The target is a nonstructural protein from Microviridae sp., possibly a single domain of it.

Target sequence: MIFKIFSVYDQKAECYLPPFYLPNRNVAVRTFQDSVNNPSHAFNHHPGDYVLVELGEFDDNSASFDIYPALKSLGTAFEYITKEGQPHESQ

Starting minibinder: NSSSRKREALIFAMLQGVLFLLFFLIGPDDPEYQEIKRMAESGDADVEEVLRRLVRYIRRLIRRARENGDDNVEVLEAMLIFAEFLRDLYRRAQ

Structure prediction before any mutation:
């Protein structure tokens, strides 16, 4: 199985948070969006500071990493804030 | 051997990513999460035991999320797949 490798870049600290592994980009985006829209979550407090990034792929058959030569930005937390019926959690 | 040690170090590093994602999904207050985190952060961590507890914990979270109709079920199921992979990877390296 191929996992996608993600991280969150903290623009103020100039560092990447611990990487995490999910099956596809859609799951990672939903997780990030849910976290951003939760008022108890750190990403909600300073959404302009956090960037979801895709780093590469991991193959669990060979334990091999394929890291992208250029990281893919999937957007800042600010871009994922919603107010429409699903503001920070389900109603 | 050196290959087995590198694999164990890699598994431990990837395990930190699972703990990080759990922290953001459920927060720090759950005693079971805190125990798993404490075990993982100890200087003599039993990696297999940490992974076993982690898999069991995520399965419990999935059951609760399904019962409650939580939107978290899909991400928790994905986390379970990855955590079980780490556990199986560790076992094969032993």
């Amino acid at each position: 199985m191929i996992f996608k490798i993600f991280s969150v870049y903290d623009q103020k600290a100039e560092c990447y948070l611990p990487p995490f592994y999910l099956p596809n980009r859609n799951v990672a985006v939903r997780t990030f969006q849910d976290s951003v829209n939760n008022p108890s979550h750190a990403f909600n407090h300073h959404p302009g500071d956090y960037v979801l990034v895709e780093l590469g792929e991991f193959d669990d058959n060979s334990a091999s990493f394929d890291i992208y030569p250029a990281l893919k930005s999937l957007g800042t937390a600010f871009e994922y804030i919603t107010k429409e019926g699903q503001p920070h959690e389900s109603q | 051997n050196s290959s087995s040690r590198k694999r164990e170090a890699l598994i431990f590093a990837m395990l930190q990513g699972v703990l990080f994602l759990l922290f953001f999904l459920i927060g720090p207050d759950d005693p079971e999460y805190q125990e798993i985190k404490r075990m993982a952060e100890s200087g003599d961590a039993d990696v297999e035991e940490v992974l076993r507890r982690l898999v069991r914990y995520i399965r419990r979270l999935i059951r609760r999320a399904r019962e409650n109709g939580d939107d978290n079920v899909e991400v928790l199921e994905a986390m379970l797949i990855f955590a079980e992979f780490l556990r199986d990877l560790y076992r094969r390296a032993q």

Every structure and every shift in binding described here came from a computer model's judgment of predicted interfaces, and none was measured.

## Trial 1: Positions 21 and 74

The first trial made two changes to the binder, Leu21→Asp and Glu74→Asp, and predicted affinity fell. Leu21, in helix 1, had rested against the target's Phe20, while Glu74, in helix 4, had formed a salt bridge with the target's Arg30. The model could not place the variant reliably. A charge beside an aromatic ring could have hurt, as could a shorter reach toward the arginine. The starting design remained the current lead.

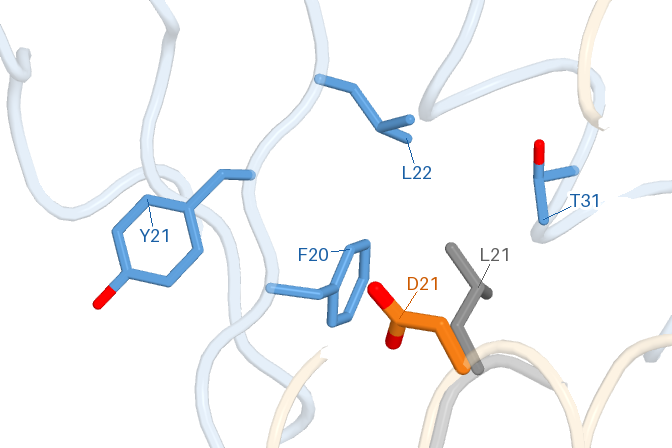
Leu21→Asp laid onto the earlier design's pose, with the old side chain gray, the new one orange, and target Phe20, Tyr21, Leu22 and Thr31 blue. The close-ups each come from a single predicted structure, whose polar contacts are dashed; the text follows the consensus of the predictions, so the two can differ.

## Trial 2: Position 14

Met14→Ile was computed to be unfavorable. From helix 1, the methionine had reached the target's Tyr21, Phe58 and Phe65. With isoleucine, the binding geometry was uncertain. A shorter, branched side chain may have fitted less easily among those rings, and methionine stayed.

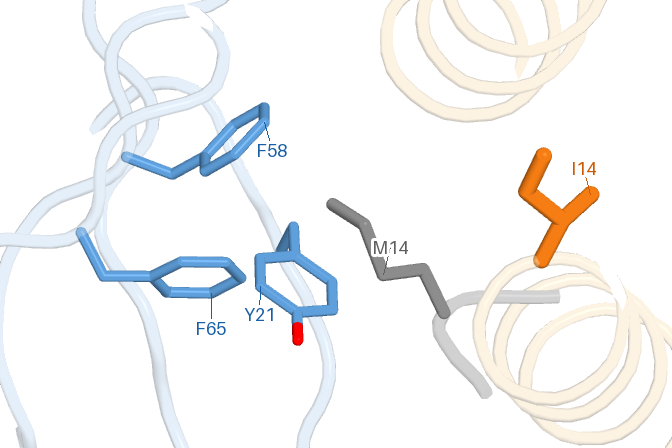
Met14→Ile laid onto the earlier design's pose, beside target Tyr21, Phe58 and Phe65.

## Trial 3: Position 24

With Phe24→Met, predicted affinity rose sharply. The phenylalanine, in helix 1, had touched the target's Phe43 and made a backbone hydrogen bond to its His41. Methionine gave up that bond but kept Phe43 and added the target's Phe20, Thr31 and Phe32. Its flexible chain probably settled into this largely hydrophobic patch better than a rigid ring could.

Elsewhere, the binder's Phe20 gained the target's Val8 and Phe43, its Phe82 gained Phe58, and its Val75 lost Thr31. This variant became the current lead.

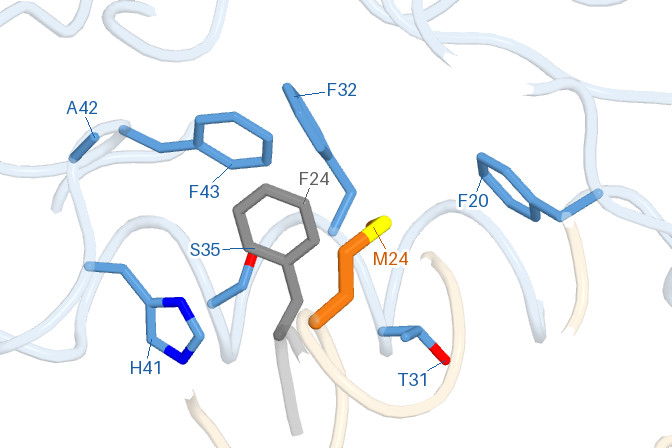
Phe24→Met among target Phe20, Thr31, Phe32, His41 and Phe43.

## Trial 4: Positions 17 and 27

Gly17→Ile and Gly27→Val together scored far below the current lead. The binder's Gly17, in helix 1, had grazed the target's Pro18, Pro19 and Phe20, and its loop residue Gly27 had brushed His41. No dependable arrangement emerged for the variant. Glycine allows close approach and unusual backbone turns, so a branched replacement at either site might have interfered. Both glycines were kept.

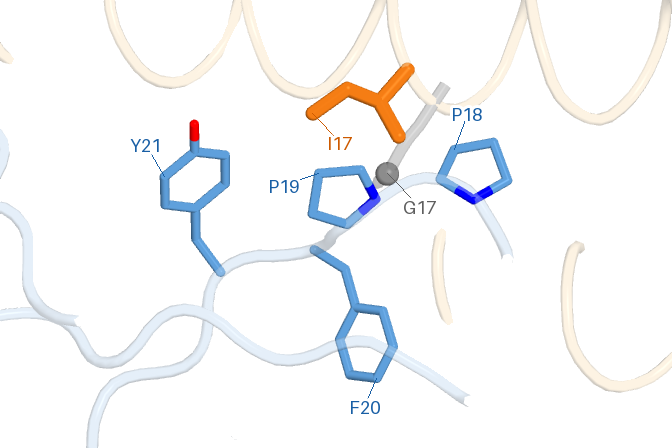
Gly17→Ile next to target Pro18, Pro19, Phe20 and Tyr21.

## Trial 5: Positions 20 and 81

Phe20→Val with Ile81→His was predicted to improve binding. In helix 1, the binder's Phe20 had spread across the target's Val8, Leu17, Pro18, Phe20 and Phe43, whereas valine touched only Pro18 and Phe20. In helix 4, histidine preserved isoleucine's contacts with the target's Met1 and Phe3 and added a hydrogen bond to Asp60. The binder's Phe23 also gained a backbone hydrogen bond to the target's His41.

Either the new polar bonds or relief from crowding could have helped, and the pairing left that open. Both changes were carried forward.

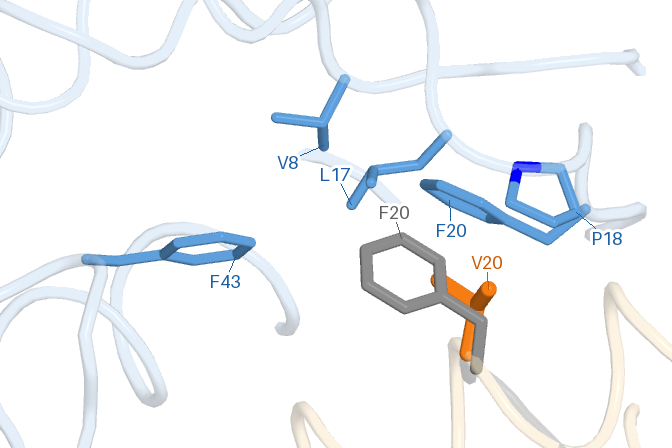
Phe20→Val facing target Val8, Leu17, Pro18, Phe20 and Phe43.

## Trial 6: Position 23

Phe23→Ser came out ahead in the prediction. This helix 1 phenylalanine had leaned on the target's Phe43 and bonded through the backbone to His41. Serine lost the ring contact but still hydrogen-bonded to His41. The binder's Pro28 now met the target's Ser40 and His41, although its Glu74 lost Val27. A small polar residue may have let the binder's loop nestle closer to the target's. Ser23 joined the current lead.

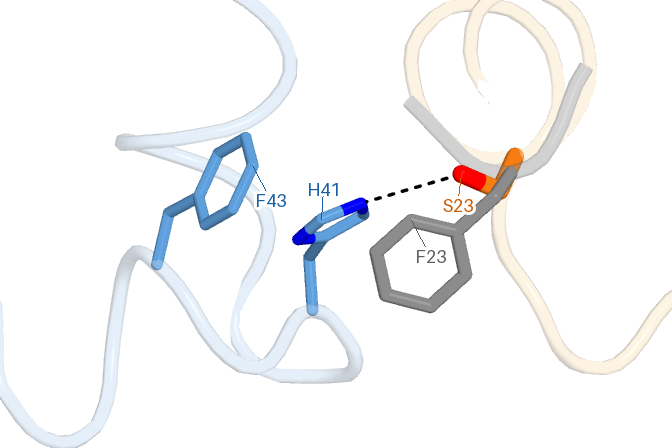
Phe23→Ser beside target His41 and Phe43.

## Trial 7: Position 10

Leu10→Met left predicted affinity about level. The leucine, in helix 1, had touched the target's Phe65, while methionine found no consistent partner. That contact apparently mattered little, and the current lead stood.

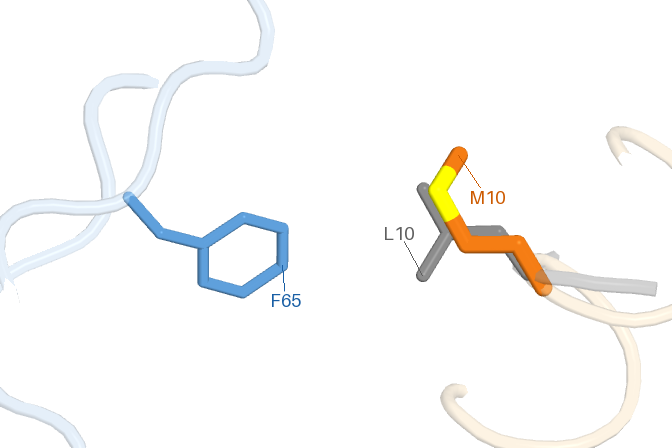
Leu10→Met near target Phe65.

## Trial 8: Positions 16 and 82

Gln16→Phe plus Phe82→Ile scored roughly even with the current lead. In helix 1, phenylalanine met the target's Pro18 as glutamine had. In helix 4, isoleucine retained the target's Phe3, Tyr21 and Phe58. The binder's Glu74, Val75 and Phe85 picked up the target's Pro23, Leu22 and Ala63, respectively, without any evident net benefit. Neither change was adopted.

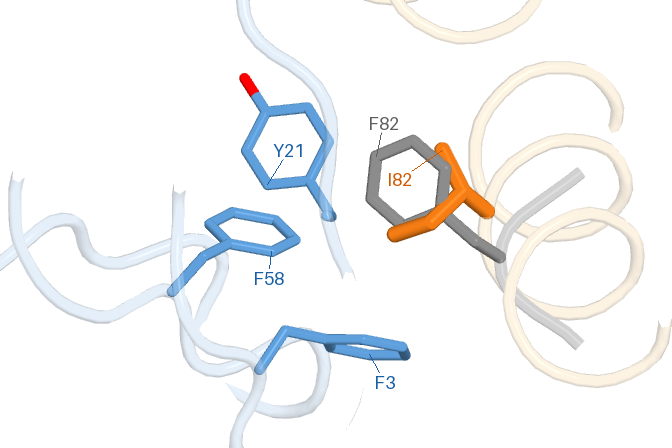
Phe82→Ile against target Phe3, Tyr21 and Phe58.

## Trial 9: Positions 10 and 82

Combining Leu10→Met with Phe82→Ile was computed to be neutral. This time the binder's Met10 did reach the target's Phe65, Ile82 held the same aromatic partners, and the extra helix 4 contacts of the previous trial returned. Hydrophobic substitutes seemed acceptable at both sites, but the current lead was retained.

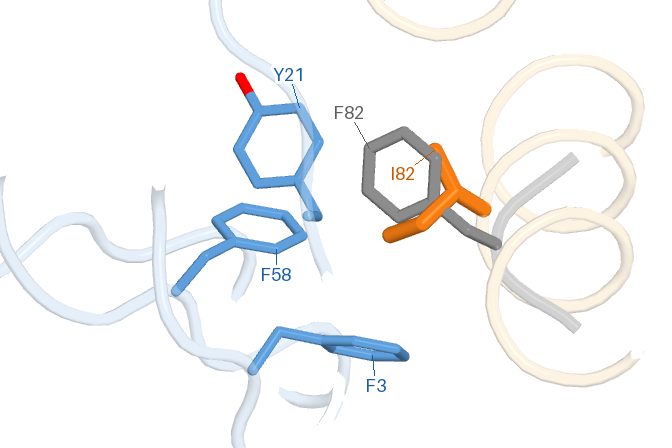
Phe82→Ile with target Phe3, Tyr21 and Phe58 around it.

## Trial 10: Position 82

On its own, Phe82→Ile made no appreciable difference to predicted binding. Either side chain contacted the target's Phe3, Tyr21 and Phe58, suggesting that this site needed hydrophobic surface but not necessarily a ring. Phenylalanine stayed.

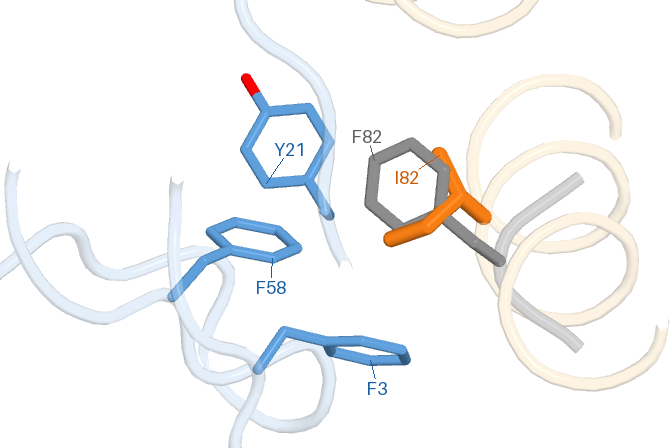
Phe82→Ile and the neighboring target residues Phe3, Tyr21 and Phe58.

## Trial 11: Position 72

Asn72→Arg finished level in the prediction and was not kept. The asparagine, in a binder loop, had only skimmed the target's Asp34. Arginine could in principle have paired with that acid, but it formed no lasting contact. A nearby opposite charge did not guarantee a salt bridge.

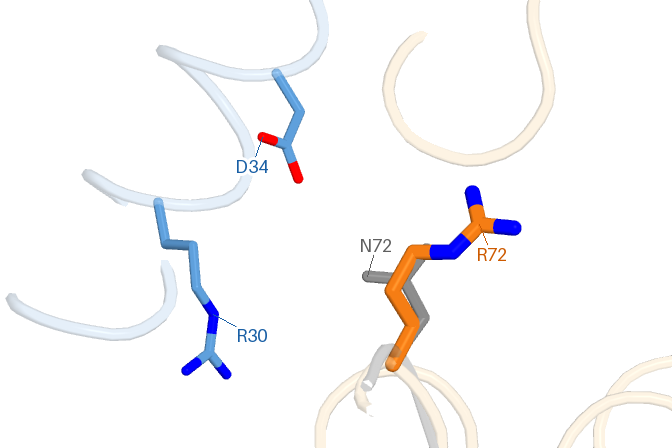
Asn72→Arg near target Arg30 and Asp34.

## Trial 12: Position 14

Met14→Leu was predicted to impair binding. Leucine held on to the target's Tyr21 but lost Phe58 and Phe65. Together with the earlier isoleucine result, this suggested that methionine's long, unbranched shape mattered beyond hydrophobicity alone. Met14 remained.

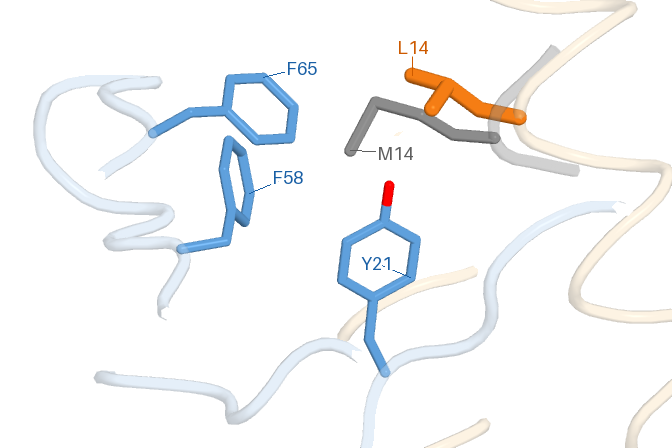
Met14→Leu facing target Tyr21, Phe58 and Phe65.

## Trial 13: Positions 72 and 82

Predicted affinity hardly moved with Asn72→Ala and Phe82→Ile. Alanine gave up the faint contact with the target's Asp34, and isoleucine again kept Phe3, Tyr21 and Phe58. The binder's Glu74, Val75 and Phe85 gained the target's Val27, Leu22 and Ala63, respectively. Position 72 appeared to contribute little, and the current lead was unchanged.

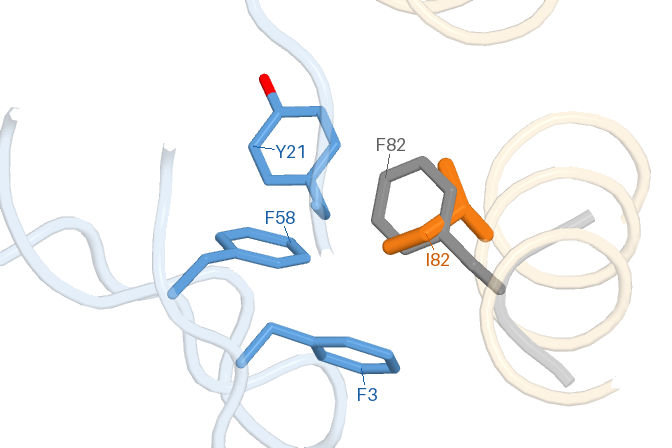
Phe82→Ile alongside target Phe3, Tyr21 and Phe58.

## Trial 14: Position 20

Val20→Trp was computed to be strongly unfavorable. The binder's valine had sat against the target's Pro18 and Phe20. Tryptophan kept Phe20 and reached Leu17 and Phe43, but Pro18 was lost, along with the hydrogen bond from the binder's Ser23 to the target's His41.

The large ring may have pushed that end of helix 1 out of position. This would fit the earlier predicted gain when valine replaced phenylalanine, although a second change accompanied that one. Valine stayed.

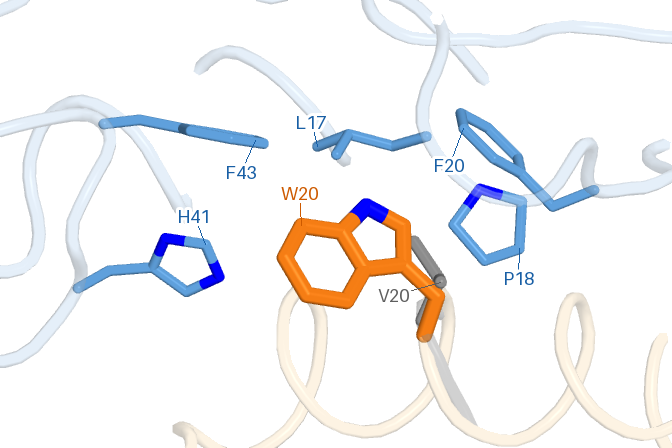
Val20→Trp among target Leu17, Pro18, Phe20, His41 and Phe43.

## Trial 15: Positions 24 and 29

Met24→Val with Asp29→Leu came out far behind in the prediction. The binder's Met24 had contacted the target's Phe20, Thr31, Phe32, Ser35 and Phe43, but valine reached only Ser35. In the following loop, Asp29 had hydrogen-bonded to the target's Ser40, which leucine's side chain could not do. The binder's Ser23 also lost its bond to His41, and Pro28 came away from Ser40 and His41.

Hydrophobic and polar contacts disappeared together, so neither change could be blamed alone. Both were discarded.

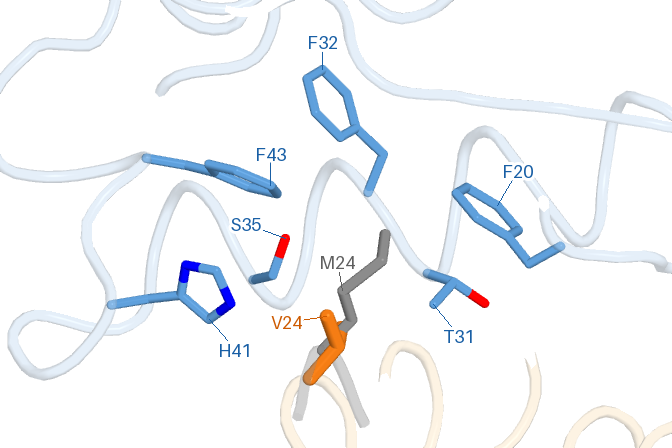
Met24→Val with target Phe20, Thr31, Phe32, Ser35, His41 and Phe43.

## Trial 16: Positions 10 and 21

Leu10→Glu and Leu21→Phe lowered predicted affinity. Glutamate lost leucine's contact with the target's Phe65, and the binder's Met14 lost that ring too. Phenylalanine at 21 kept the target's Phe20 and Leu22 and added Thr31.

Since methionine had been tolerated at 10 even without touching Phe65, the new charge was a likelier problem than the missing contact, though crowding at 21 was also possible. Both leucines were retained.

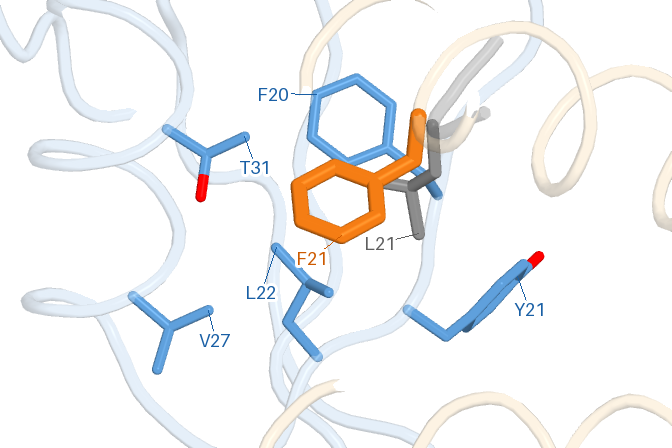
Leu21→Phe near target Phe20, Leu22 and Thr31.

## Trial 17: Positions 13 and 85

Ala13→Thr with Phe85→Trp scored about the same as the current lead. In helix 1, alanine had had no regular partner, and threonine merely brushed the target's Pro18 and Pro19. In helix 4, tryptophan kept phenylalanine's contacts with the target's Phe58 and Asp60 and added a hydrogen bond to the Asp60 backbone, which its ring NH could donate. That bond brought no clear predicted gain here, and the pair was set aside.

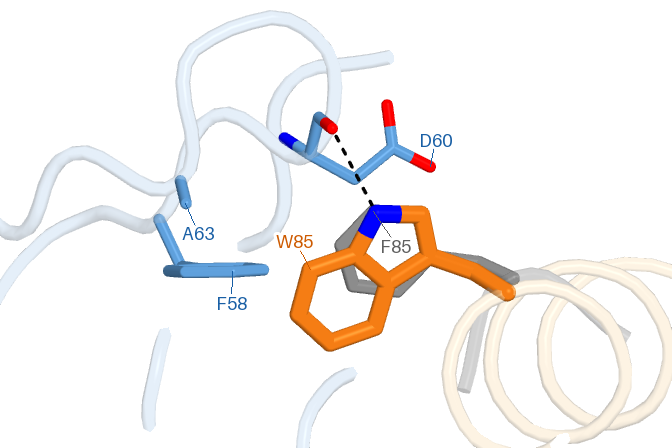
Phe85→Trp beside target Phe58, Asp60 and Ala63.

## Trial 18: Positions 75 and 85

Predicted affinity rose with Val75→Ala and Phe85→Trp. The binder's Val75, in helix 4, had pressed against the target's Val27, whereas alanine lay only lightly near Leu22, Val27 and Thr31. The binder's Glu74 regained Val27, and Trp85 again contacted Phe58 and Asp60 and bonded to the Asp60 backbone.

The smaller residue may have let helix 4 seat more comfortably. Because tryptophan had been neutral alongside Thr13, alanine plausibly contributed, but neither change was tested alone. Both entered the current lead.

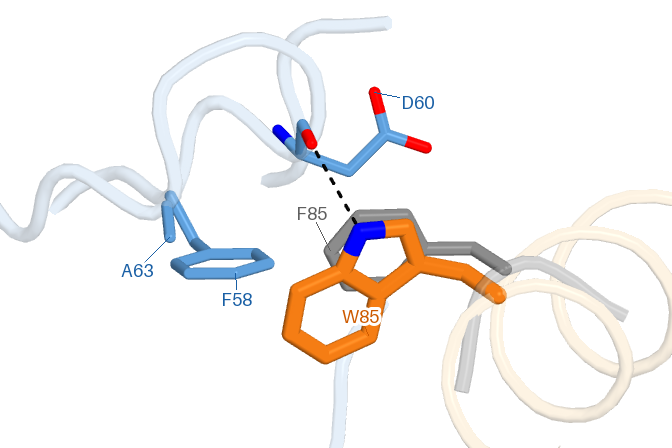
Phe85→Trp against target Phe58, Asp60 and Ala63.

## What the predictions favored

The design from trial 18 was the best overall. It carried Phe20→Val, Phe23→Ser, Phe24→Met, Val75→Ala, Ile81→His and Phe85→Trp, and it scored far above the start, with a confidently modelled interface.

Final sequence: NSSSRKREALIFAMLQGVLVLLSMLIGPDDPEYQEIKRMAESGDADVEEVLRRLVRYIRRLIRRARENGDDNVEALEAMLHFAEWLRDLYRRAQ

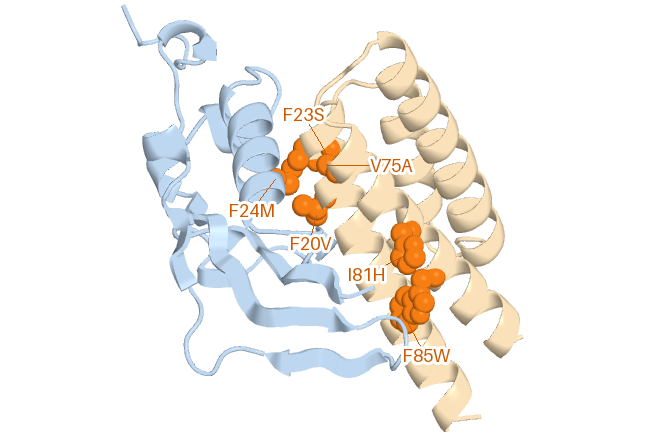
The whole final complex, with the target pale blue, the binder pale orange and the side chains that differ from the start as orange spheres.

In helix 1, the predictions favored flexible hydrophobic side chains against the target's aromatic patches. The clearest case was Met24, reaching the target's Phe20, Thr31, Phe32, Ser35 and Phe43. Methionine was also preferred at 14, although only its Tyr21 contact persisted in the final model. Compact Val20 and Leu21 covered the target's Pro18, Phe20 and Leu22, while small, polar Ser23 and the loop's Pro28 and Asp29 engaged its Ser40 and His41.

In helix 4, the favored arrangement had a small residue at 75 and a hydrophobe at 82, either phenylalanine or isoleucine, against the target's Phe3, Tyr21 and Phe58. His81 and Trp85 combined nonpolar contact with hydrogen bonds to the target's Asp60, though the evidence for 75, 81 and 85 came from paired changes.

The predictions argued most directly against tryptophan at binder position 20 and leucine or isoleucine at 14. Paired trials also cautioned against acids at 10 or 21, phenylalanine at 21, shortening Met24 or Glu74, making Asp29 hydrophobic, and putting branched residues in place of Gly17 or Gly27.